Client: My target is an HTH merR-type domain-containing protein, with this sequence: MRIGELATKTGVSVRALRYYEEQGLLSAARSSGGQRHYLDDAVDRVYLIQMLYAAGLSSRTILDLLPCVDAKVNTPQSRAMLRAERDRIDRQITQLRQARKRLDEVIALSESPTNGCTRTDTDAVVA

My starting design is a 64-residue minibinder: GREETIARLRAQSPEEKRAGFRASMAGLNAIKAATPDGDEDAKRRINELYQLASYYFVFYFLFP

Backbone model:
């Protein structure tokens, strides 16, 4: 199938499909006319790439996992890569929670009559 | 819920698991394409389809 049919079939934009190729995650063959040609298994590859990006994995990590997925082999190395990505996400959650806590403190200060600014939002209580 | 979903997936052939993976992801993408931002029902349906696709991925990839 051509890239336009692959995009329609998967619901993934042509721009995203070209990005997947640029990252080495998706491969096209050439037809006799020199156009990009995708086999039916490209549908599975596109969906897998999309699912792994939605899990927060980088292009590099996805690229390293694909040989194991293609071989249907669950290896200690592939599990370690997934755990490392989970640990990276956990660190991001901790950082975001800390950022939210700091913002909550700023909001609390801005709403205090003794410590905050006397702004129009306090004057708008009439509503 | 989860245990019933796992039991159903375990009973399926490899080709049925592949078809389930495709169907889950296609449905997720169709909702994303048709849905304006901020639709909470659409977000819930997308998350449910993502969970289902993840189950098919695990049973197709990690439990051959």
């Amino acid at each position: 199938m051509r890239i336009g049919e692959l995009a329609t079939k998967t619901g993934v934009s042509v721009r995203a499909l070209r990005y997947y190729e640029e990252q080495g995650l998706l491969s096209a063959a050439r037809s006799s006319g020199g156009q990009r040609h995708y086999l039916d298994d490209a549908v599975d590859r596109v969906y897998l790439i999309q699912m792994l990006y939605a899990a927060g994995l980088s292009s590099r990590t996805i690229l390293d996992l694909l040989p194991c997925v293609d071989a249907k082999v669950n290896t200690p190395q592939s599990r370690a890569m997934l755990r490392a990505e989970r640990d990276r996400i956990d660190r991001q959650i901790t950082q975001l929670r800390q950022a939210r806590k700091r913002l909550d403190e700023v909001i609390a200060l801005s709403e205090s009559p003794t410590n905050g600014c006397t702004r129009t939002d306090t004057d708008a209580v009439v509503a | 819920g989860r245990e019933e979903t796992i039991a159903r997936l375990r009973a399926q052939s490899p080709e049925e698991k592949r078809a389930g993976f495709r169907a889950s992801m296609a449905g997720l993408n169709a909702i994303k394409a048709a849905t304006p931002d901020g639709d909470e029902d659409a977000k819930r349906r997308i998350n449910e389809l993502y969970q289902l696709a993840s189950y098919y991925f695990v049973f197709y990839f990690l439990f051959p």

What is the site like?

Consultant: It is mostly helical. Target Y47, L48, M51 and V69 form a hydrophobic surface, bordered by acidic D40 and D44 and a loop carrying K72 and N74. The binder faces it with its second and third helices. All structures and binding effects here come from computation, not measurement.

Client: Does R to P at position 18 of the binder favour or disfavour binding?

Consultant: It is predicted to disfavour binding strongly. Binder R18, in helix 2, forms salt bridges with target D40 and D44. With proline, no reliable binding arrangement emerges, plausibly because the charge is gone and the helix is strained. The start remains the reference, our best design so far.

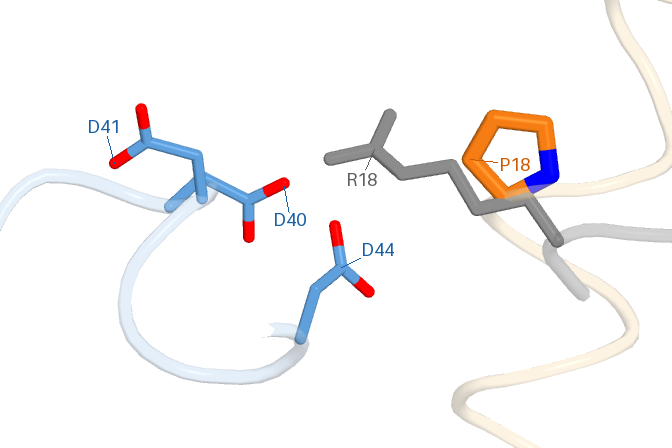
R to P at position 18, overlaid on the earlier pose, with the old side chain gray, the new one orange and target D40, D41 and D44 blue. These views use one predicted model apiece and draw its polar contacts as dashes; the text counts only contacts that most of the models share.

Client: With M to H at position 25, does the design hold on as well?

Consultant: No, its predicted hold is far weaker. Binder M25, in helix 2, rests against target Y47, Q50 and M51, while the histidine design cannot be placed with confidence. A rigid, polar ring probably suits this spot less than a flexible, greasy chain.

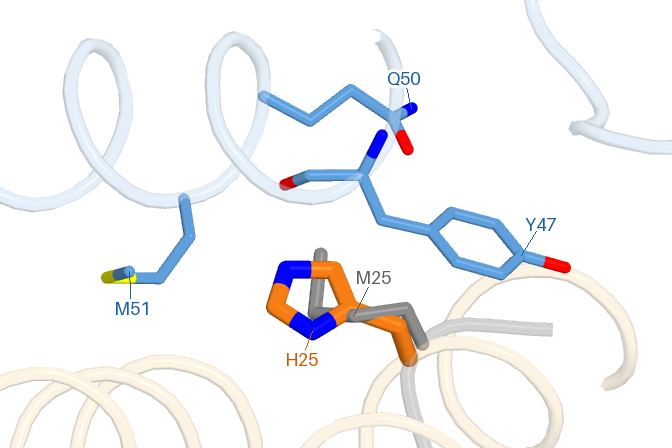
M to H at position 25, with target Y47, Q50 and M51.

Client: Is F to N at position 63 worth pursuing?

Consultant: Yes, it is predicted to bind better, and becomes the reference. Neither residue in this binder loop touches the target consistently, so contacts don't explain the gain.

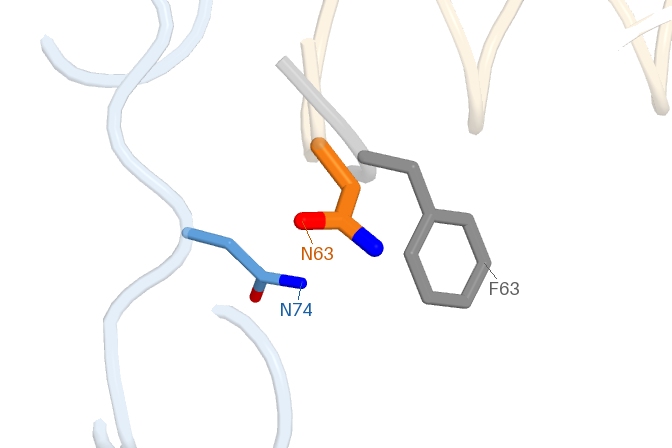
F to N at position 63, with target N74.

Client: How does F to M at position 21 affect binding?

Consultant: It greatly disfavours modelled binding. Binder F21, in helix 2, lies against target Y47, L48 and M51, and methionine leaves the binder's placement uncertain. Both are hydrophobic, which suggests the ring's shape matters.

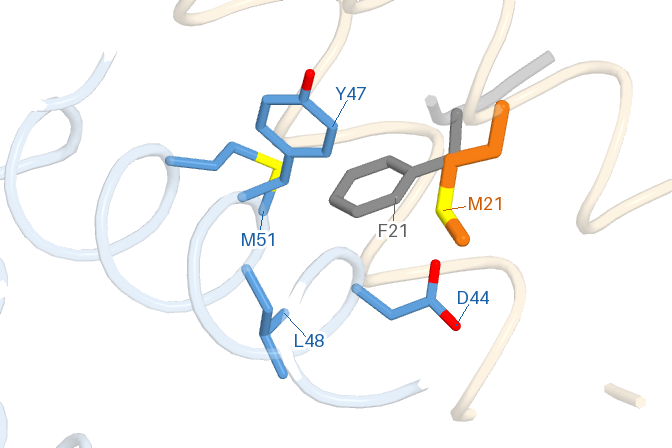
F to M at position 21, overlaid on the earlier pose, with target Y47, L48 and M51.

Client: Does the hold survive R to E at position 22?

Consultant: No, it is expected to be much weaker. From helix 2, binder R22 forms salt bridges with target D40 and D44, hydrogen-bonds to the D40 backbone and leans on V43 and Y47. Glutamate gives no dependable pose, probably because those acids repel it.

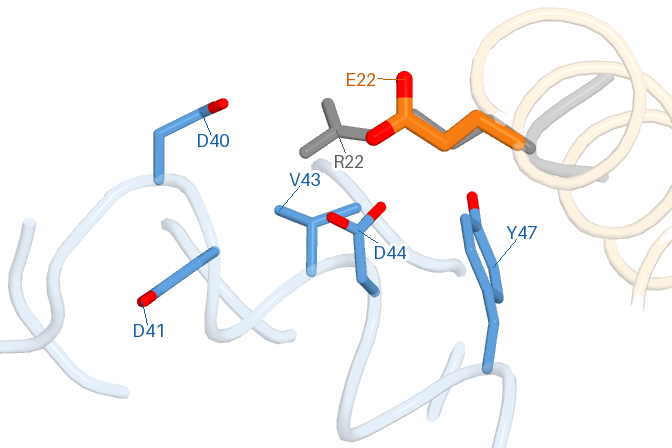
R to E at position 22, overlaid on the earlier pose, with target D40, V43, D44 and Y47.

Client: Is R to H at position 22 worth pursuing?

Consultant: Not for predicted binding, which is about unchanged, so the reference stays. Histidine still meets target V43 and Y47 but loses arginine's polar bonds. Binder R18 loses its bridge to target D40, and binder Y50 its hydrogen bonds to the target backbone, while binder F61 gains contact with target L48. The salt bridges from position 22 therefore seem dispensable.

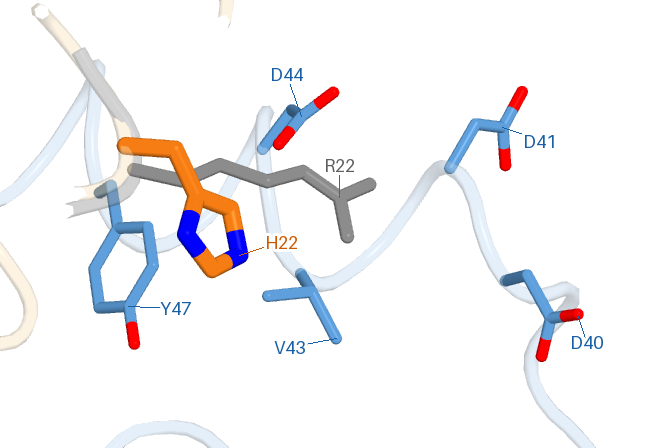
R to H at position 22, with target D40, V43, D44 and Y47.

Client: Does R to Y at position 18 favour binding?

Consultant: It heavily disfavours computed binding. Tyrosine cannot replace the salt bridges to target D40 and D44, and no trustworthy pose appears. Since tyrosine fits helices more readily than proline does, lost charge is a likely cause in both designs.

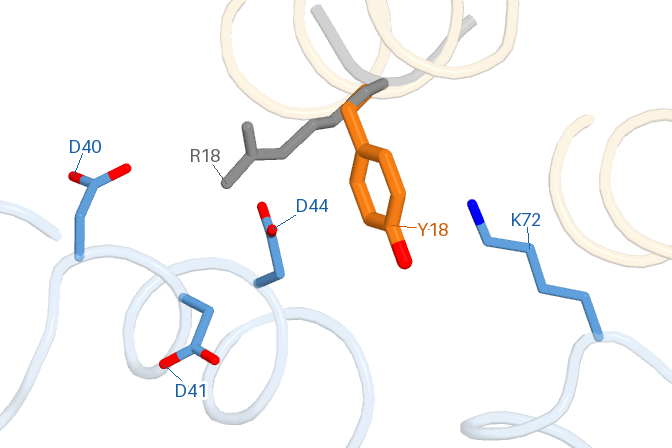
R to Y at position 18, overlaid on the earlier pose, with target D40, D44 and K72.

Client: With S to V at position 54, does the binder hold on as well?

Consultant: No, it is predicted to hold on far less well. Binder S54, in helix 3, only grazes target M51, whereas valine presses against it. The added contact may reflect crowding, and valine's branching near the backbone also suits helices poorly.

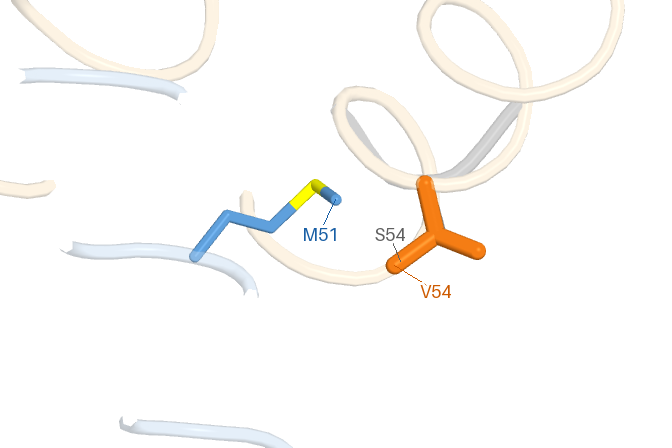
S to V at position 54, with target M51.

Client: Is S to I at position 54 worth taking further?

Consultant: No, its modelled binding is far worse. Like serine, isoleucine just brushes target M51. Binder F61 gains contact with target L48, while binder Y60 stops resting on target K72. Isoleucine branches as valine does, so that shape may be unwelcome here.

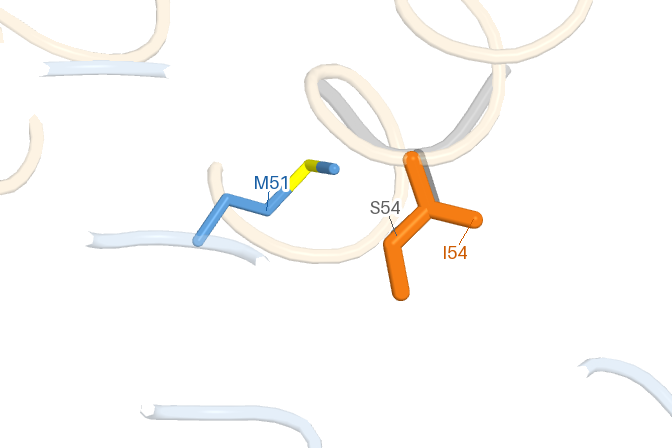
S to I at position 54, with the old binder overlaid on the new pose beside target M51.

Client: What does A to Y at position 53 do to binding?

Consultant: It is predicted to disfavour it sharply. Binder A53, in helix 3, scarcely reaches target M51, and the tyrosine design finds no convincing pose. There may be too little room for a ring.

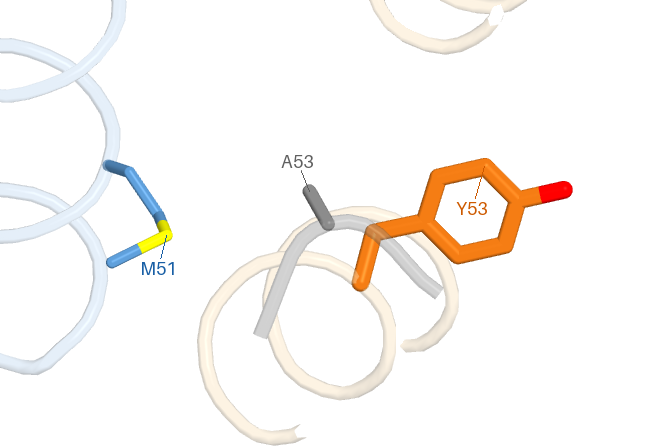
A to Y at position 53, overlaid on the earlier pose, with target M51.

Client: Does N to Y at position 29 preserve the hold?

Consultant: No, the computed hold is much weaker. Binder N29, in helix 2, hydrogen-bonds to target Q50 and the T10 backbone. Tyrosine keeps a bond to Q50 and lies against it and target Y47, but loses T10. The binder shifts, drawing its R22 off target Y47 and its M25 off target Q50. The larger residue seems to unseat its neighbours.

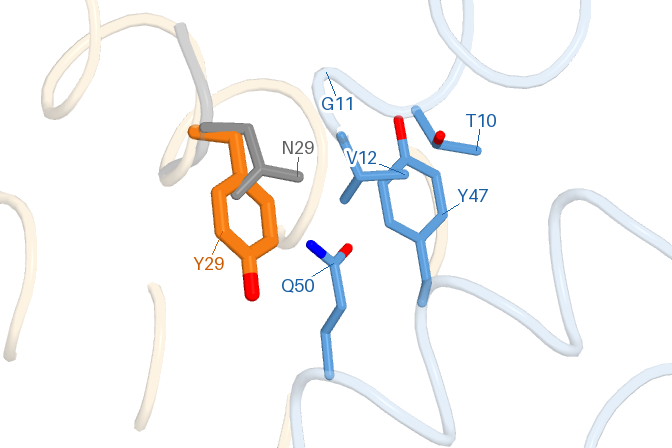
N to Y at position 29, with target T10, Y47 and Q50.

Client: Is L to I at position 9 worth pursuing?

Consultant: Yes, it is expected to bind better, and joins N63 in the new reference. This helix 1 position has no lasting target contact before or after, so any effect is presumably indirect.

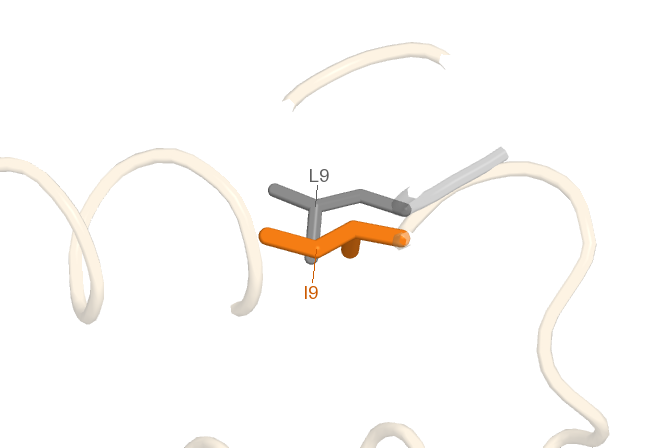
L to I at position 9, with no target residue close enough to draw.

Client: Does F to S at position 57 favour or disfavour binding?

Consultant: Neither, as predicted binding stays about level, and the reference keeps F57. That helix 3 ring covers target L48, M51 and L52, while serine reaches only M51. Binder F61 picks up target D44 and L48, which may compensate. Binder Y60 trades packing against target K72 for a backbone hydrogen bond, and binder L62 loses its backbone bond to target N74.

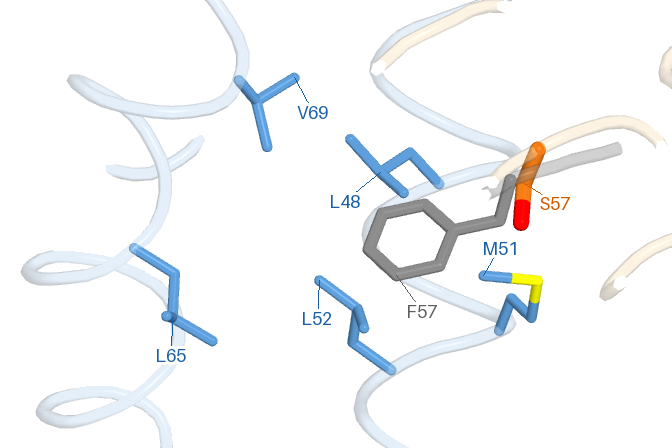
F to S at position 57, with target L48, M51 and L52.

Client: With P to N at position 64, does the design hold on as well?

Consultant: Yes, and the predictions have it holding even better, so this substitution enters the reference. At the binder's tip, proline rests against target K72, whereas asparagine hydrogen-bonds to target N74. An amide can donate and accept hydrogen bonds, which probably suits this polar loop.

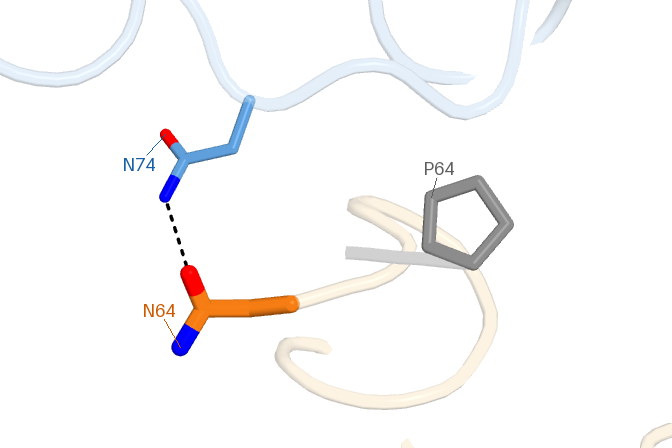
P to N at position 64, with the old binder overlaid on the new pose beside target N74.

Client: Is R to I at position 22 worth taking further?

Consultant: No, it is predicted to bind worse. Isoleucine touches target D44 and Y47 without arginine's polar bonds, and binder R18 loses its bridge to target D40. Histidine loses those too at no clear cost, so perhaps this acidic edge prefers a polar, non-acidic neighbour.

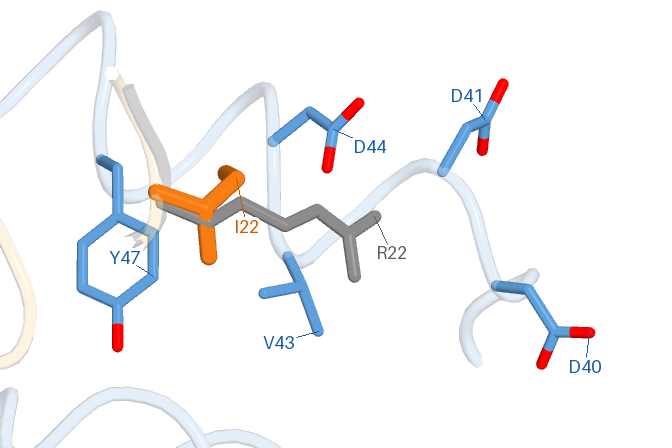
R to I at position 22, with target D40, D44 and Y47.

Client: Does R to K at position 10 favour or disfavour binding?

Consultant: It does neither in the predictions, and the reference stands. The substitution keeps the charge in helix 1, and neither side chain engages the target steadily.

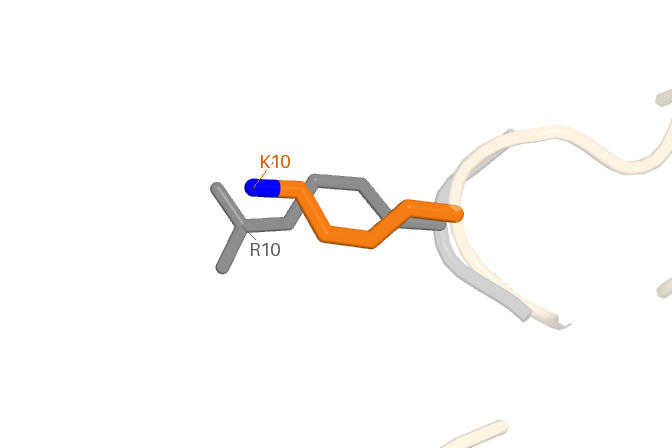
R to K at position 10, with no target residue close enough to draw.

Client: With F to L at position 61, is the hold as good?

Consultant: No, the modelled hold is weaker. Binder F61, in helix 3, spans target D44, L48 and V69. Leucine keeps L48 and V69 but loses D44, and a new contact between binder L62 and target V69 apparently cannot replace the ring's reach.

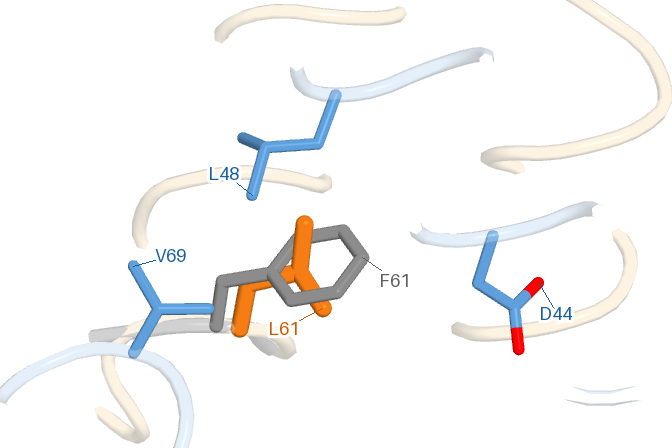
F to L at position 61, with target D44, L48 and V69.

Client: Which design comes out best overall?

Consultant: The one combining L to I at position 9, F to N at position 63 and P to N at position 64. It has a confidently modelled interface and is predicted to bind far better than the start: GREETIARIRAQSPEEKRAGFRASMAGLNAIKAATPDGDEDAKRRINELYQLASYYFVFYFLNN

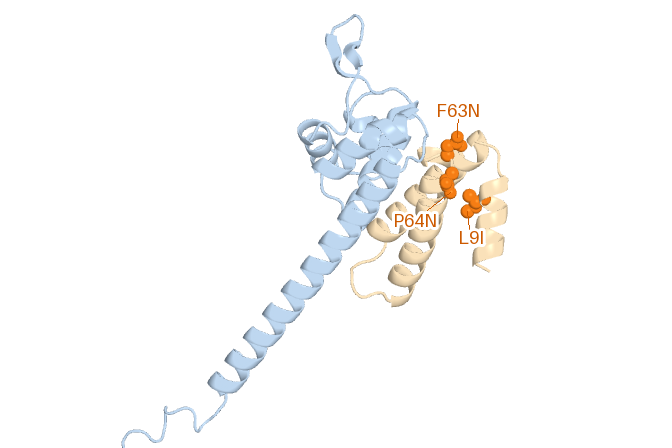
The final complex, with the target pale blue, the binder pale orange and the side chains changed from the start as orange spheres.

Client: So what does this target want from a binder?

Consultant: In binder helix 2, the predictions favour positive R18 facing the target's acids, aromatic F21 and flexible M25 on its hydrophobic surface, and compact N29 for hydrogen bonds. Position 22 accepts arginine or histidine.

In binder helix 3, they favour a ring at 61 and small residues at 53 and 54. Binder Y50 and Y60 contact target M51 and K72 respectively but are untested, while F57 can give way to serine. Isoleucine is preferred at binder position 9, and asparagines in the tail, where N63 ends up against target K72 and N64 bonds to target N74.

They argue against losing the charge at binder position 18, losing the rings at 21 or 61, glutamate or isoleucine at 22, histidine at 25, and added bulk at 29, 53 or 54.